Designing a minibinder for a bacterial GDP-mannose pyrophosphatase

The target is a bacterial GDP-mannose pyrophosphatase, with this sequence: MPKKISEESLFDGILFSVQREKYQDEKEYIREFIRTKFEAVVVLPFTHDGKVILVEQFRAPVRSNLIEVVAGKVEEGEIPVEAAFRELEEETGYEAGNMVSLGKAFVTPGISTERSHYFLARDLKKGTPNPDEDENVHPIEVSMPEFERMLAEGQIEDTKSLVIYGLYRLWKGEQ

The starting binder is: QLLELKGGSTYEYFKVFMKEYKKENPEKIKEAKERGYESDEEIKLTDDVMREFNEFMKEVKKELQ

A model of the two together, with the target as the first chain:
């Protein structure tokens, strides 16, 4: 275990802080990273007729519209499964009848403490529309073969979508 | 009360259910949070939540008949 020999907070915001830490192992080195103040959820939703619900949204840091699975932050007072139901409804208007946890993982542990909790949403029903003022999130329905083709052809440039697809395949193979 | 939810969506029922679930199971929630929702604990908690929610919805469907 490398020994932390100093630390400094460079920024302390609402959603995260930026830390700089110095370590001693074989030699001294510095790590700068984001410490998040939230956990995230990632949801892969299926309709009973085999459609996958995705969203398209603009991602300012990369200046691109990306096609992604449903995702969002766990809010104060929520447990991850609650956030999964809420984010699904908010982003797509669908209500899940069932939710299966596929576990959790660090998102980018080399530069961030962020963790995501992965869920499979099943038994979907179209709910009452509740459009958020965030008009940049647009639901898309595709077949599972189409989703797989989009992944294989690089149309989905979003790591959480790739991760949850992999977790889904492992879960499905054990059923 | 279920009568107050008559005509509500499944998600509205889930919100009411979760409020009661957390009130009735504070130790489960606290323990899971303190362990950082380790994957096996989150899988078990999610399964428990869904099992109890399904029972709750069976009661709702009977009430609405």
């Amino acid at each position: 275990m490398p020994k932390k020999i100093s630390e400094e907070s460079l920024f302390d915001g609402i959603l995260f802080s930026v830390q700089r830490e110095k370590y001693q192992d074989e030699k001294e080195y510095i790590r700068e990273f984001i410490r998040t103040k939230f956990e995230a959820v990632v949801v892969l939703p299926f309709t009973h007729d085999g459609k996958v619900i995705l969203v398209e949204q603009f991602r300012a840091p990369v200046r691109s519209n990306l096609i992604e699975v449903v995702a969002g932050k766990v809010e104060e007072g929520e447990i991850p499964v609650e956030a999964a139901f809420r984010e699904l409804e908010e982003e797509t208007g669908y209500e899940a009848g069932n939710m299966v946890s596929l576990g959790k993982a660090f998102v980018t542990p080399g530069i961030s403490t962020e963790r995501s909790h992965y869920f499979l949403a099943r038994d979907l029903k179209k709910g009452t529309p509740n459009p958020d003022e965030d008009e940049n999130v647009h639901p898309i329905e595709v077949s599972m073969p189409e989703f797989e083709r989009m992944l294989a052809e690089g149309q989905i440039e979003d790591t959480k979508s790739l991760v949850i697809y992999g977790l889904y395949r492992l879960w499905k193979g054990e059923q | 009360q279920l009568l107050e939810l008559k005509g509500g969506s499944t998600y509205e029922y889930f919100k009411v259910f979760m409020k009661e679930y957390k009130k009735e199971n504070p130790e489960k929630i606290k323990e899971a949070k303190e362990r950082g929702y380790e994957s096996d604990e989150e899988i078990k908690l999610t399964d428990d939540v869904m099992r109890e929610f399904n029972e709750f919805m069976k009661e709702v469907k009977k009430e609405l008949q």

All structures and binding changes here are computed, reflecting how a model judges each variant's interface, and none is measured.

What happens when the starting binder, our first parent sequence, takes S9K, E42A and M50G together? S9 and E42 hydrogen-bond to the target's E95 and H117 respectively, and M50 rests on its F85, N98 and M99.

Result: The mutant is predicted to bind far more weakly and cannot be placed reliably. Shrinking E42 and M50 probably removes useful contact, but no single replacement can be blamed.

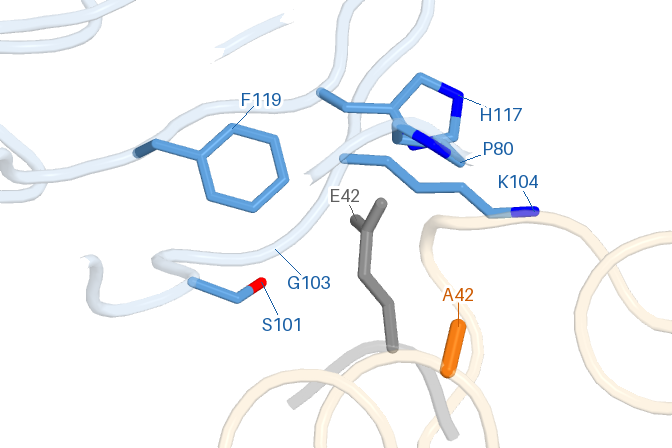
E42A laid onto the parent's pose near target S101 and H117, with the old side chain gray, the new one orange and target residues blue. These views use one predicted model apiece and draw its polar contacts as dashes; the discussion ignores those that don't recur across predictions.

Can leucine stand in for lysine in K22L? K22 forms a salt bridge with target E82 and a hydrogen bond to the backbone of G77.

Result: Predicted binding is far weaker, and the model finds no convincing arrangement. Leucine offers neither charge nor a side-chain hydrogen-bond donor, which likely explains the loss.

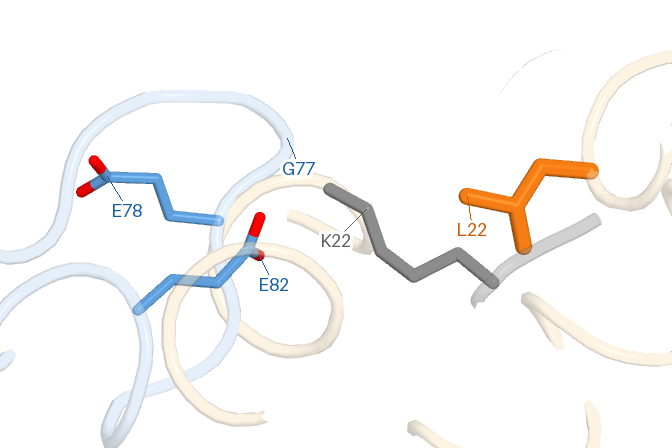
K22L laid onto the parent's pose beside target G77, E78 and E82.

What does M18R do one helical turn away? M18 lies against target I79 and E82.

Result: This mutant is also predicted to bind far more weakly, with no dependable pose. Arginine might have paired with E82, but its bulky, charged tip may fit poorly where methionine covers the surface.

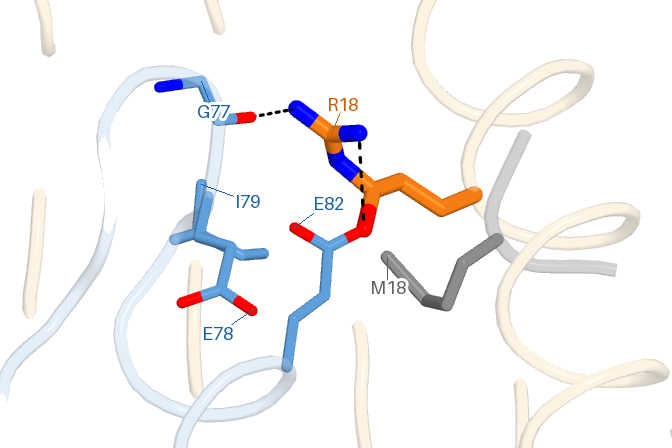
M18R with target I79 and E82.

Does the loop replacement E38T matter? E38 only grazes target K104.

Result: The mutant is predicted to bind more tightly and becomes the parent sequence. T38 still only brushes K104, while binder G36 loses its backbone hydrogen bond to K104 and Y37 leaves target H117. These contacts do not explain the gain.

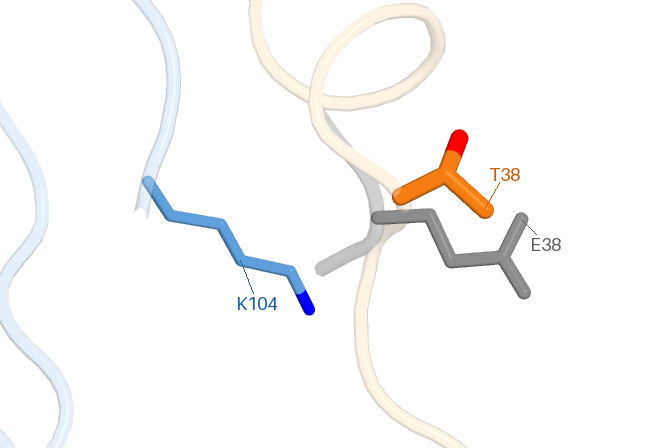
E38T beside target K104.

How do Y11F, F14W and M50N fare together? Y11 lies across target F85, R86, E89 and E95, F14 touches E82 and F85, and M50 covers F85, N98 and M99.

Result: The model predicts much weaker binding. F11 keeps the tyrosine's partners and adds a backbone hydrogen bond to E95, but W14 loses E82, and N50 trades its packing for a hydrogen bond to M99's backbone. Poorer nonpolar cover for F85 is one possible cause.

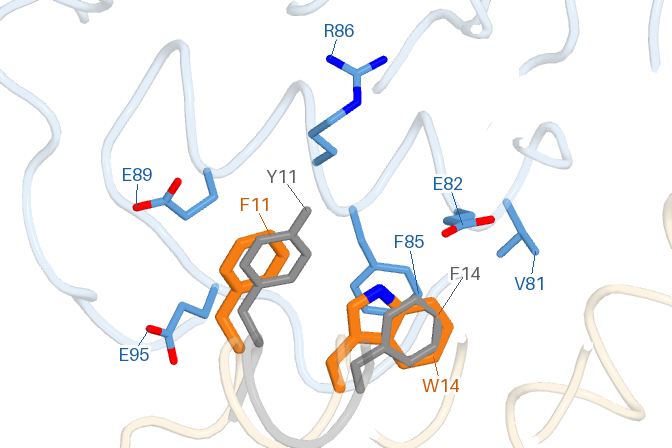
Y11F and F14W with target E82, F85, R86, E89 and E95.

What about T10Q, K22R and K33L? T10 bonds to target E95 through its own backbone, K22 holds G77 and E82, and K33 scarcely reaches G77 and E78.

Result: This mutant is predicted to bind more tightly, and all three replacements enter the parent sequence. Q10 adds hydrogen bonds to the backbone of target E95, A96 and D123, R22 preserves the salt bridge and the bond to G77, and L33 settles against G77, E78 and I79. Binder M18 and I29 lose touch with I79. The glutamine's reach and the leucine's packing may both help, though neither is tested alone.

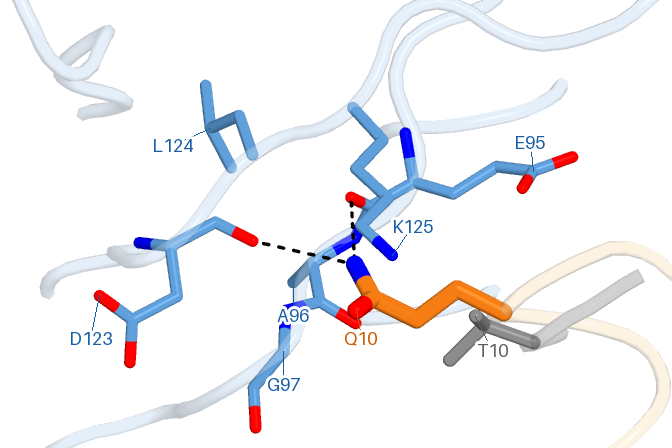
T10Q with target E95, A96, D123 and K125.

Does shortening an acidic side chain with E42D make a difference? In this parent, E42 hydrogen-bonds to target S101 and H117 and leans on H117.

Result: Predicted binding weakens sharply. D42 makes no lasting contact with the target. The charge is unchanged, so the likely problem is that aspartate is too short.

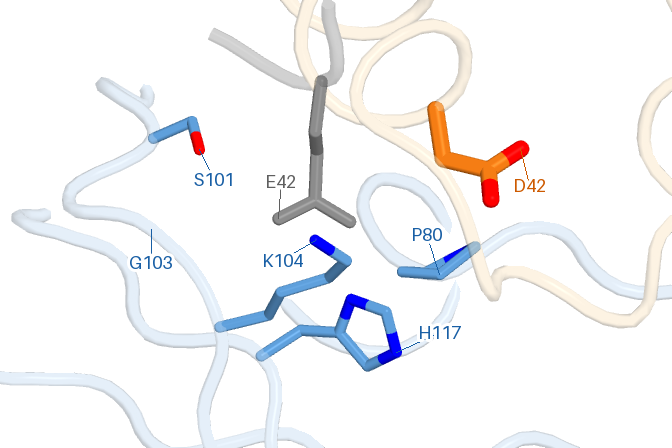
E42D with target S101 and H117.

What follows from removing a loop side chain with R35G? R35 rests against target E39.

Result: Predicted binding is about the same, and the parent stays. G35 only skims target K104 and R115, and binder I29 regains I79. The arginine's contact appears dispensable.

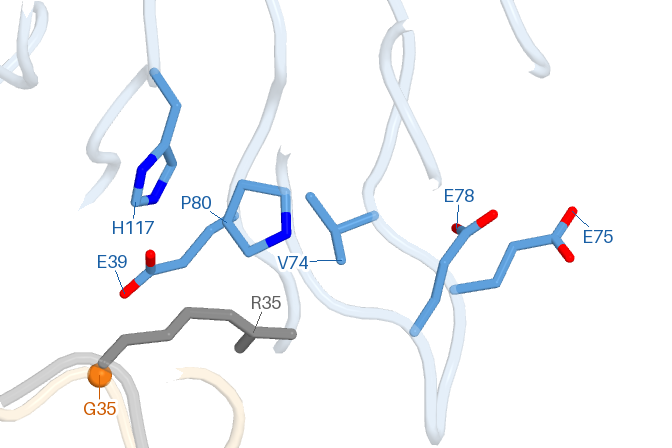
R35G with target E39, V74 and E78.

How does S9N compare, given that S9 hydrogen-bonds to target E95?

Result: The model sees little difference, so S9 stays. N9 keeps the bond and also lies against E95, suggesting that either small polar residue can serve.

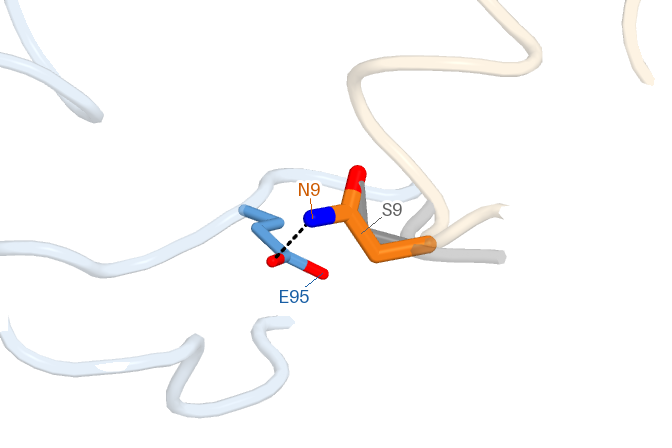
S9N beside target E95.

Can the charge reversal E31R have an effect, when E31 has no persistent contact with the target?

Result: The mutant is predicted to bind more tightly and becomes the parent sequence. R31 makes no steady contact either. Elsewhere, binder I29 meets target I79, R35's backbone bonds to R115 and E42 reaches F119, while L33 loses E78 and I43 loses G103. The effect seems indirect, perhaps through overall charge or the seating of this helix.

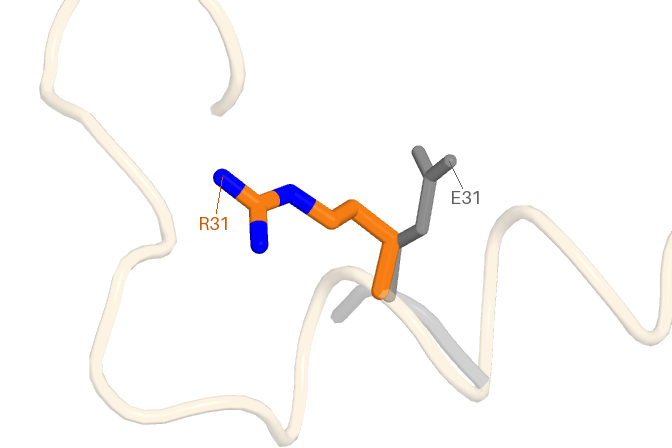
E31R, with no target residue close enough to be drawn.

What if Q10M, M18Q and E42M are combined? Q10 hydrogen-bonds to the backbone of target E95, A96 and D123, M18 touches E82, and E42 bonds to S101 and H117.

Result: Much weaker binding is predicted, without a trustworthy pose. Methionine cannot reproduce the side-chain bonds of Q10 or E42, and position 18 turns polar. Any of these could contribute.

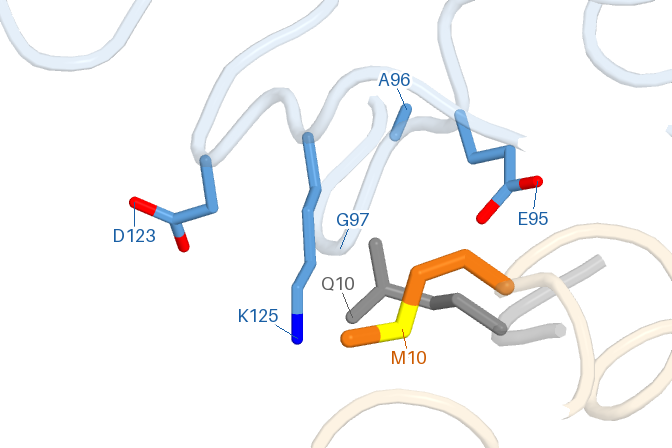
Q10M with target E95, A96 and D123.

What does an added methyl group do in S39T? Binder S39 sits against target G103 and hydrogen-bonds to the backbone of K104.

Result: The mutant is predicted to bind more weakly. T39 hardly touches either residue, and the binder loses the R35 bond to target R115 and the E42 contact with F119. Threonine may be unable to aim its hydroxyl as serine does.

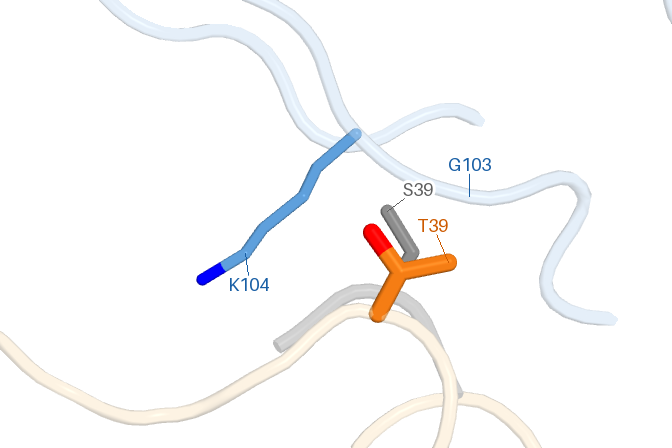
S39T with target G103 and K104.

How does the binder respond to M18P, A32I and L33G? M18 touches target E82, A32 touches I79, and L33 covers G77 and I79.

Result: Predicted binding is far weaker, and no reliable placement emerges. Proline and glycine tend to destabilize helices, and isoleucine may crowd I79, but their effects cannot be separated.

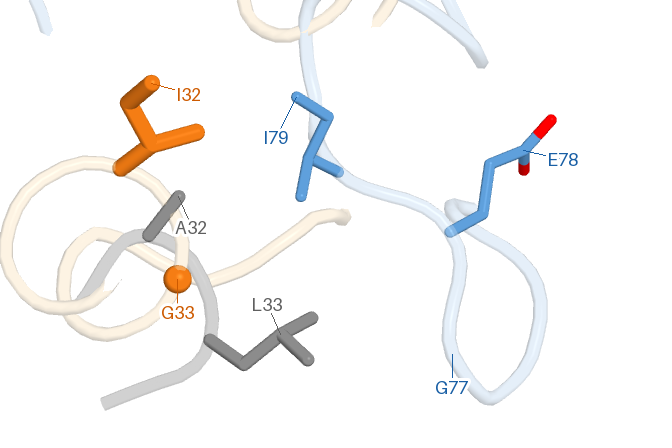
A32I and L33G laid onto the parent's pose near target G77, E78 and I79.

Is lysine equivalent to arginine in R35K? R35 now hydrogen-bonds through its backbone to target R115.

Result: Predicted binding hardly changes, and the parent is kept. K35 loses that bond and just grazes target K104, while binder Y37 picks up P80. As with glycine, the side chain here seems to matter little.

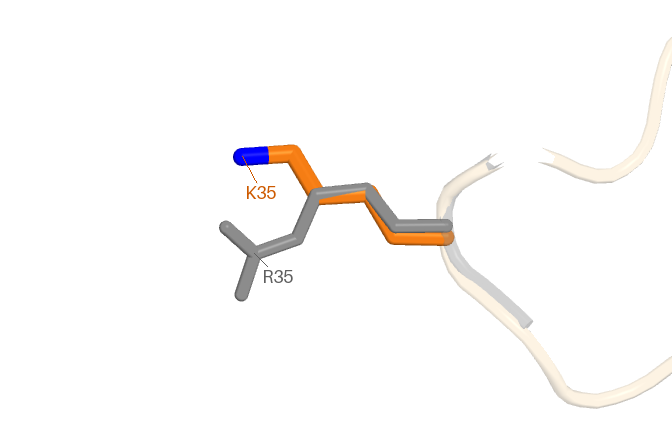
R35K, with no target residue close enough to be drawn.

What if R35K comes with S39V and N54Q? R35 and S39 bond to target R115 and K104 respectively, and N54 is only marginally in touch with G97.

Result: The mutant is predicted to bind about as well as the parent, which stays. K35 has no stable contact, Q54 brushes target N98, and V39 rests against K104. Valine is branched like threonine and has no hydroxyl, so neither branching nor a lost hydrogen bond fully explains the S39T outcome. Its packing, or the accompanying replacements, may compensate.

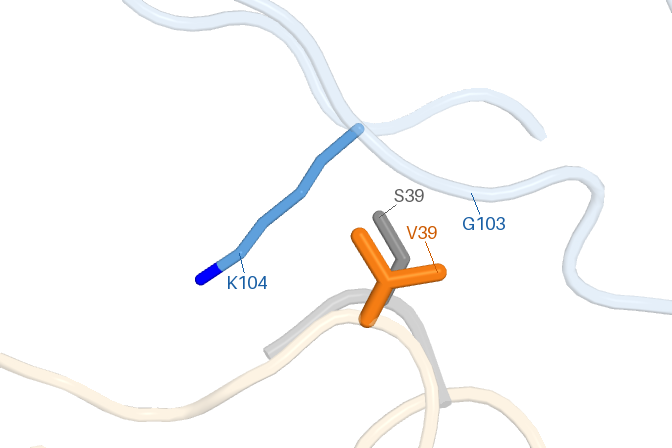
S39V with target G103 and K104.

How do three phenylalanines, Y11F, L33F and Y37F, fare? Y11 spans target F85, R86, E89 and E95, L33 covers G77 and I79, and Y37's backbone bonds to K104.

Result: The mutant is predicted to bind far more weakly, and its pose shifts. F37 keeps its bond, but F11 loses E89 and E95, F33 moves from I79 to E78, and binder Q10 loses its bonds to E95. Both mutants containing Y11F fare badly, which hints that the hydroxyl matters, although each carries other replacements.

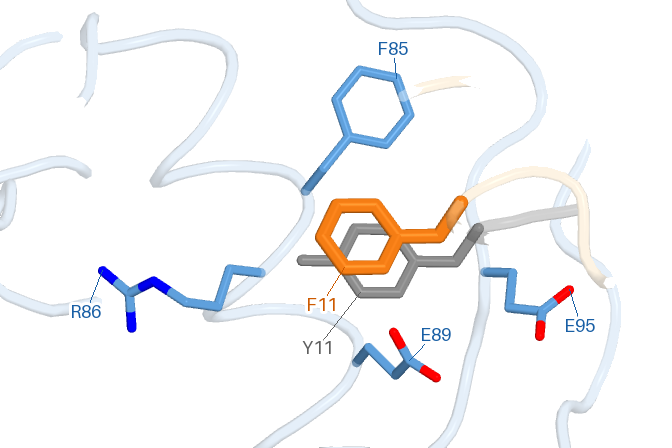
Y11F with target F85, R86, E89 and E95.

What does E42D do now that the parent carries R31? Here E42 touches target F119 as well as bonding to S101 and H117.

Result: Predicted binding is weaker again, though by less than before. D42 keeps a hydrogen bond to H117 but loses S101 and F119, again consistent with insufficient reach.

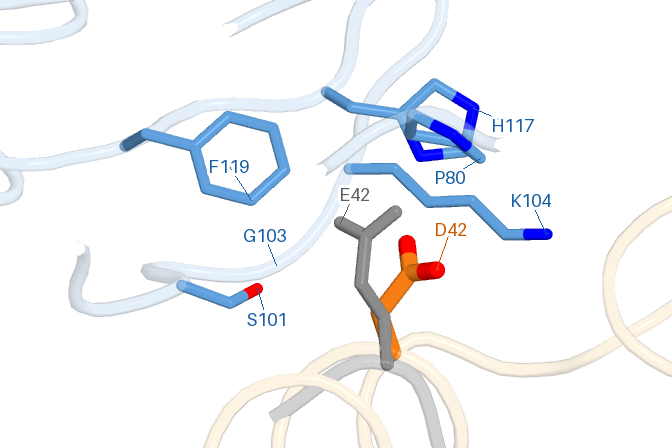
E42D with target S101, H117 and F119.

What happens with E42L, T46V and N54Q? E42 holds target S101, H117 and F119, T46 lies on V100 and S101, and N54 skims G97.

Result: Predicted binding is essentially level, and the parent is unchanged. L42 rests on target K104, V46 contacts V81, S101 and F119, and Q54 bonds to G97's backbone. Binder R35 also trades its bond to R115 for a salt bridge with target E39. The glutamate is therefore replaceable in this combination, perhaps because new contacts offset its lost bonds.

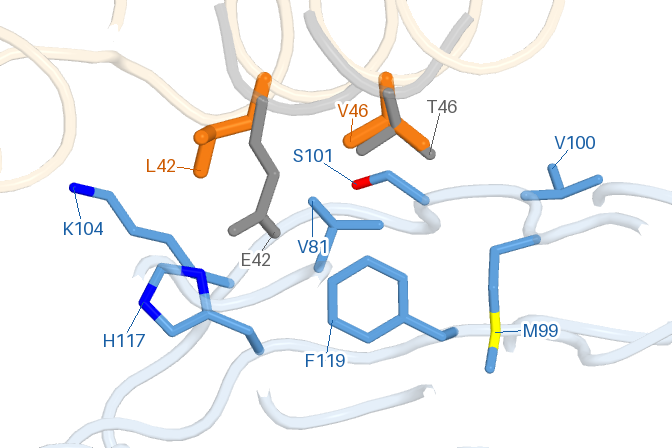
E42L and T46V with target V81, S101, K104 and F119.

And what of E42P, which puts proline in the helix where E42 meets target S101, H117 and F119?

Result: The model predicts far weaker binding. P42 touches target P80 and H117 without hydrogen bonds, and binder A32, R35 and S39 lose contacts while I43, L45 and T46 gain others. Proline probably disturbs the helix as well as removing the polar contacts.

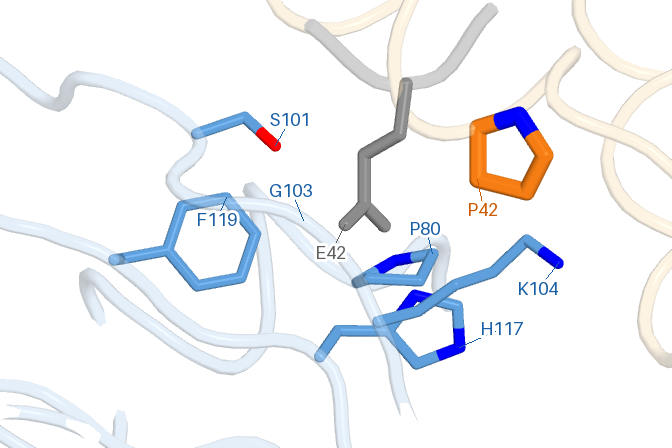
E42P with target P80, S101, H117 and F119.

The best design overall carries T10Q, K22R, E31R, K33L and E38T. It is predicted to bind far more tightly than the starting binder, with a confidently modelled interface: QLLELKGGSQYEYFKVFMKEYRKENPEKIKRALERGYTSDEEIKLTDDVMREFNEFMKEVKKELQ

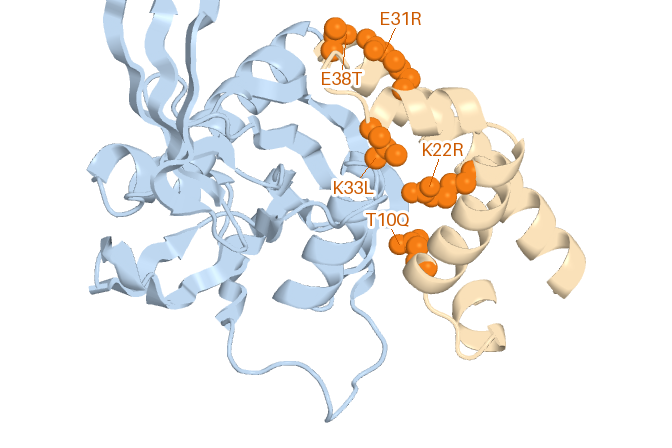
The final complex, with the target pale blue, the binder pale orange and side chains that differ from the start as orange spheres.

What does this target want? The predictions favor nonpolar cover for its F85 and I79, bordered by polar side chains long enough to reach their partners. Binder Y11, F14 and M50 surround F85, while I29, A32 and L33 cover I79. A small polar residue at binder position 9 and glutamine at 10 suit the target's strand at E95 and A96. Much of this evidence comes from combined replacements.

Single replacements favor methionine over arginine at binder position 18, and a positive hydrogen-bond donor at 22, facing target G77 and E82. They also favor serine over threonine at 39, and glutamate over aspartate or proline at 42, facing target S101 and H117. Leucine at 42 is tolerated alongside V46 and Q54. Binder position 35 is permissive, while R31 and T38 improve predicted binding with little or no direct contact.

The predictions argue against losing the positive side chain at 22, shortening the acid at 42, and combinations that strip the packing around target F85 or put proline or glycine in the contacting helices.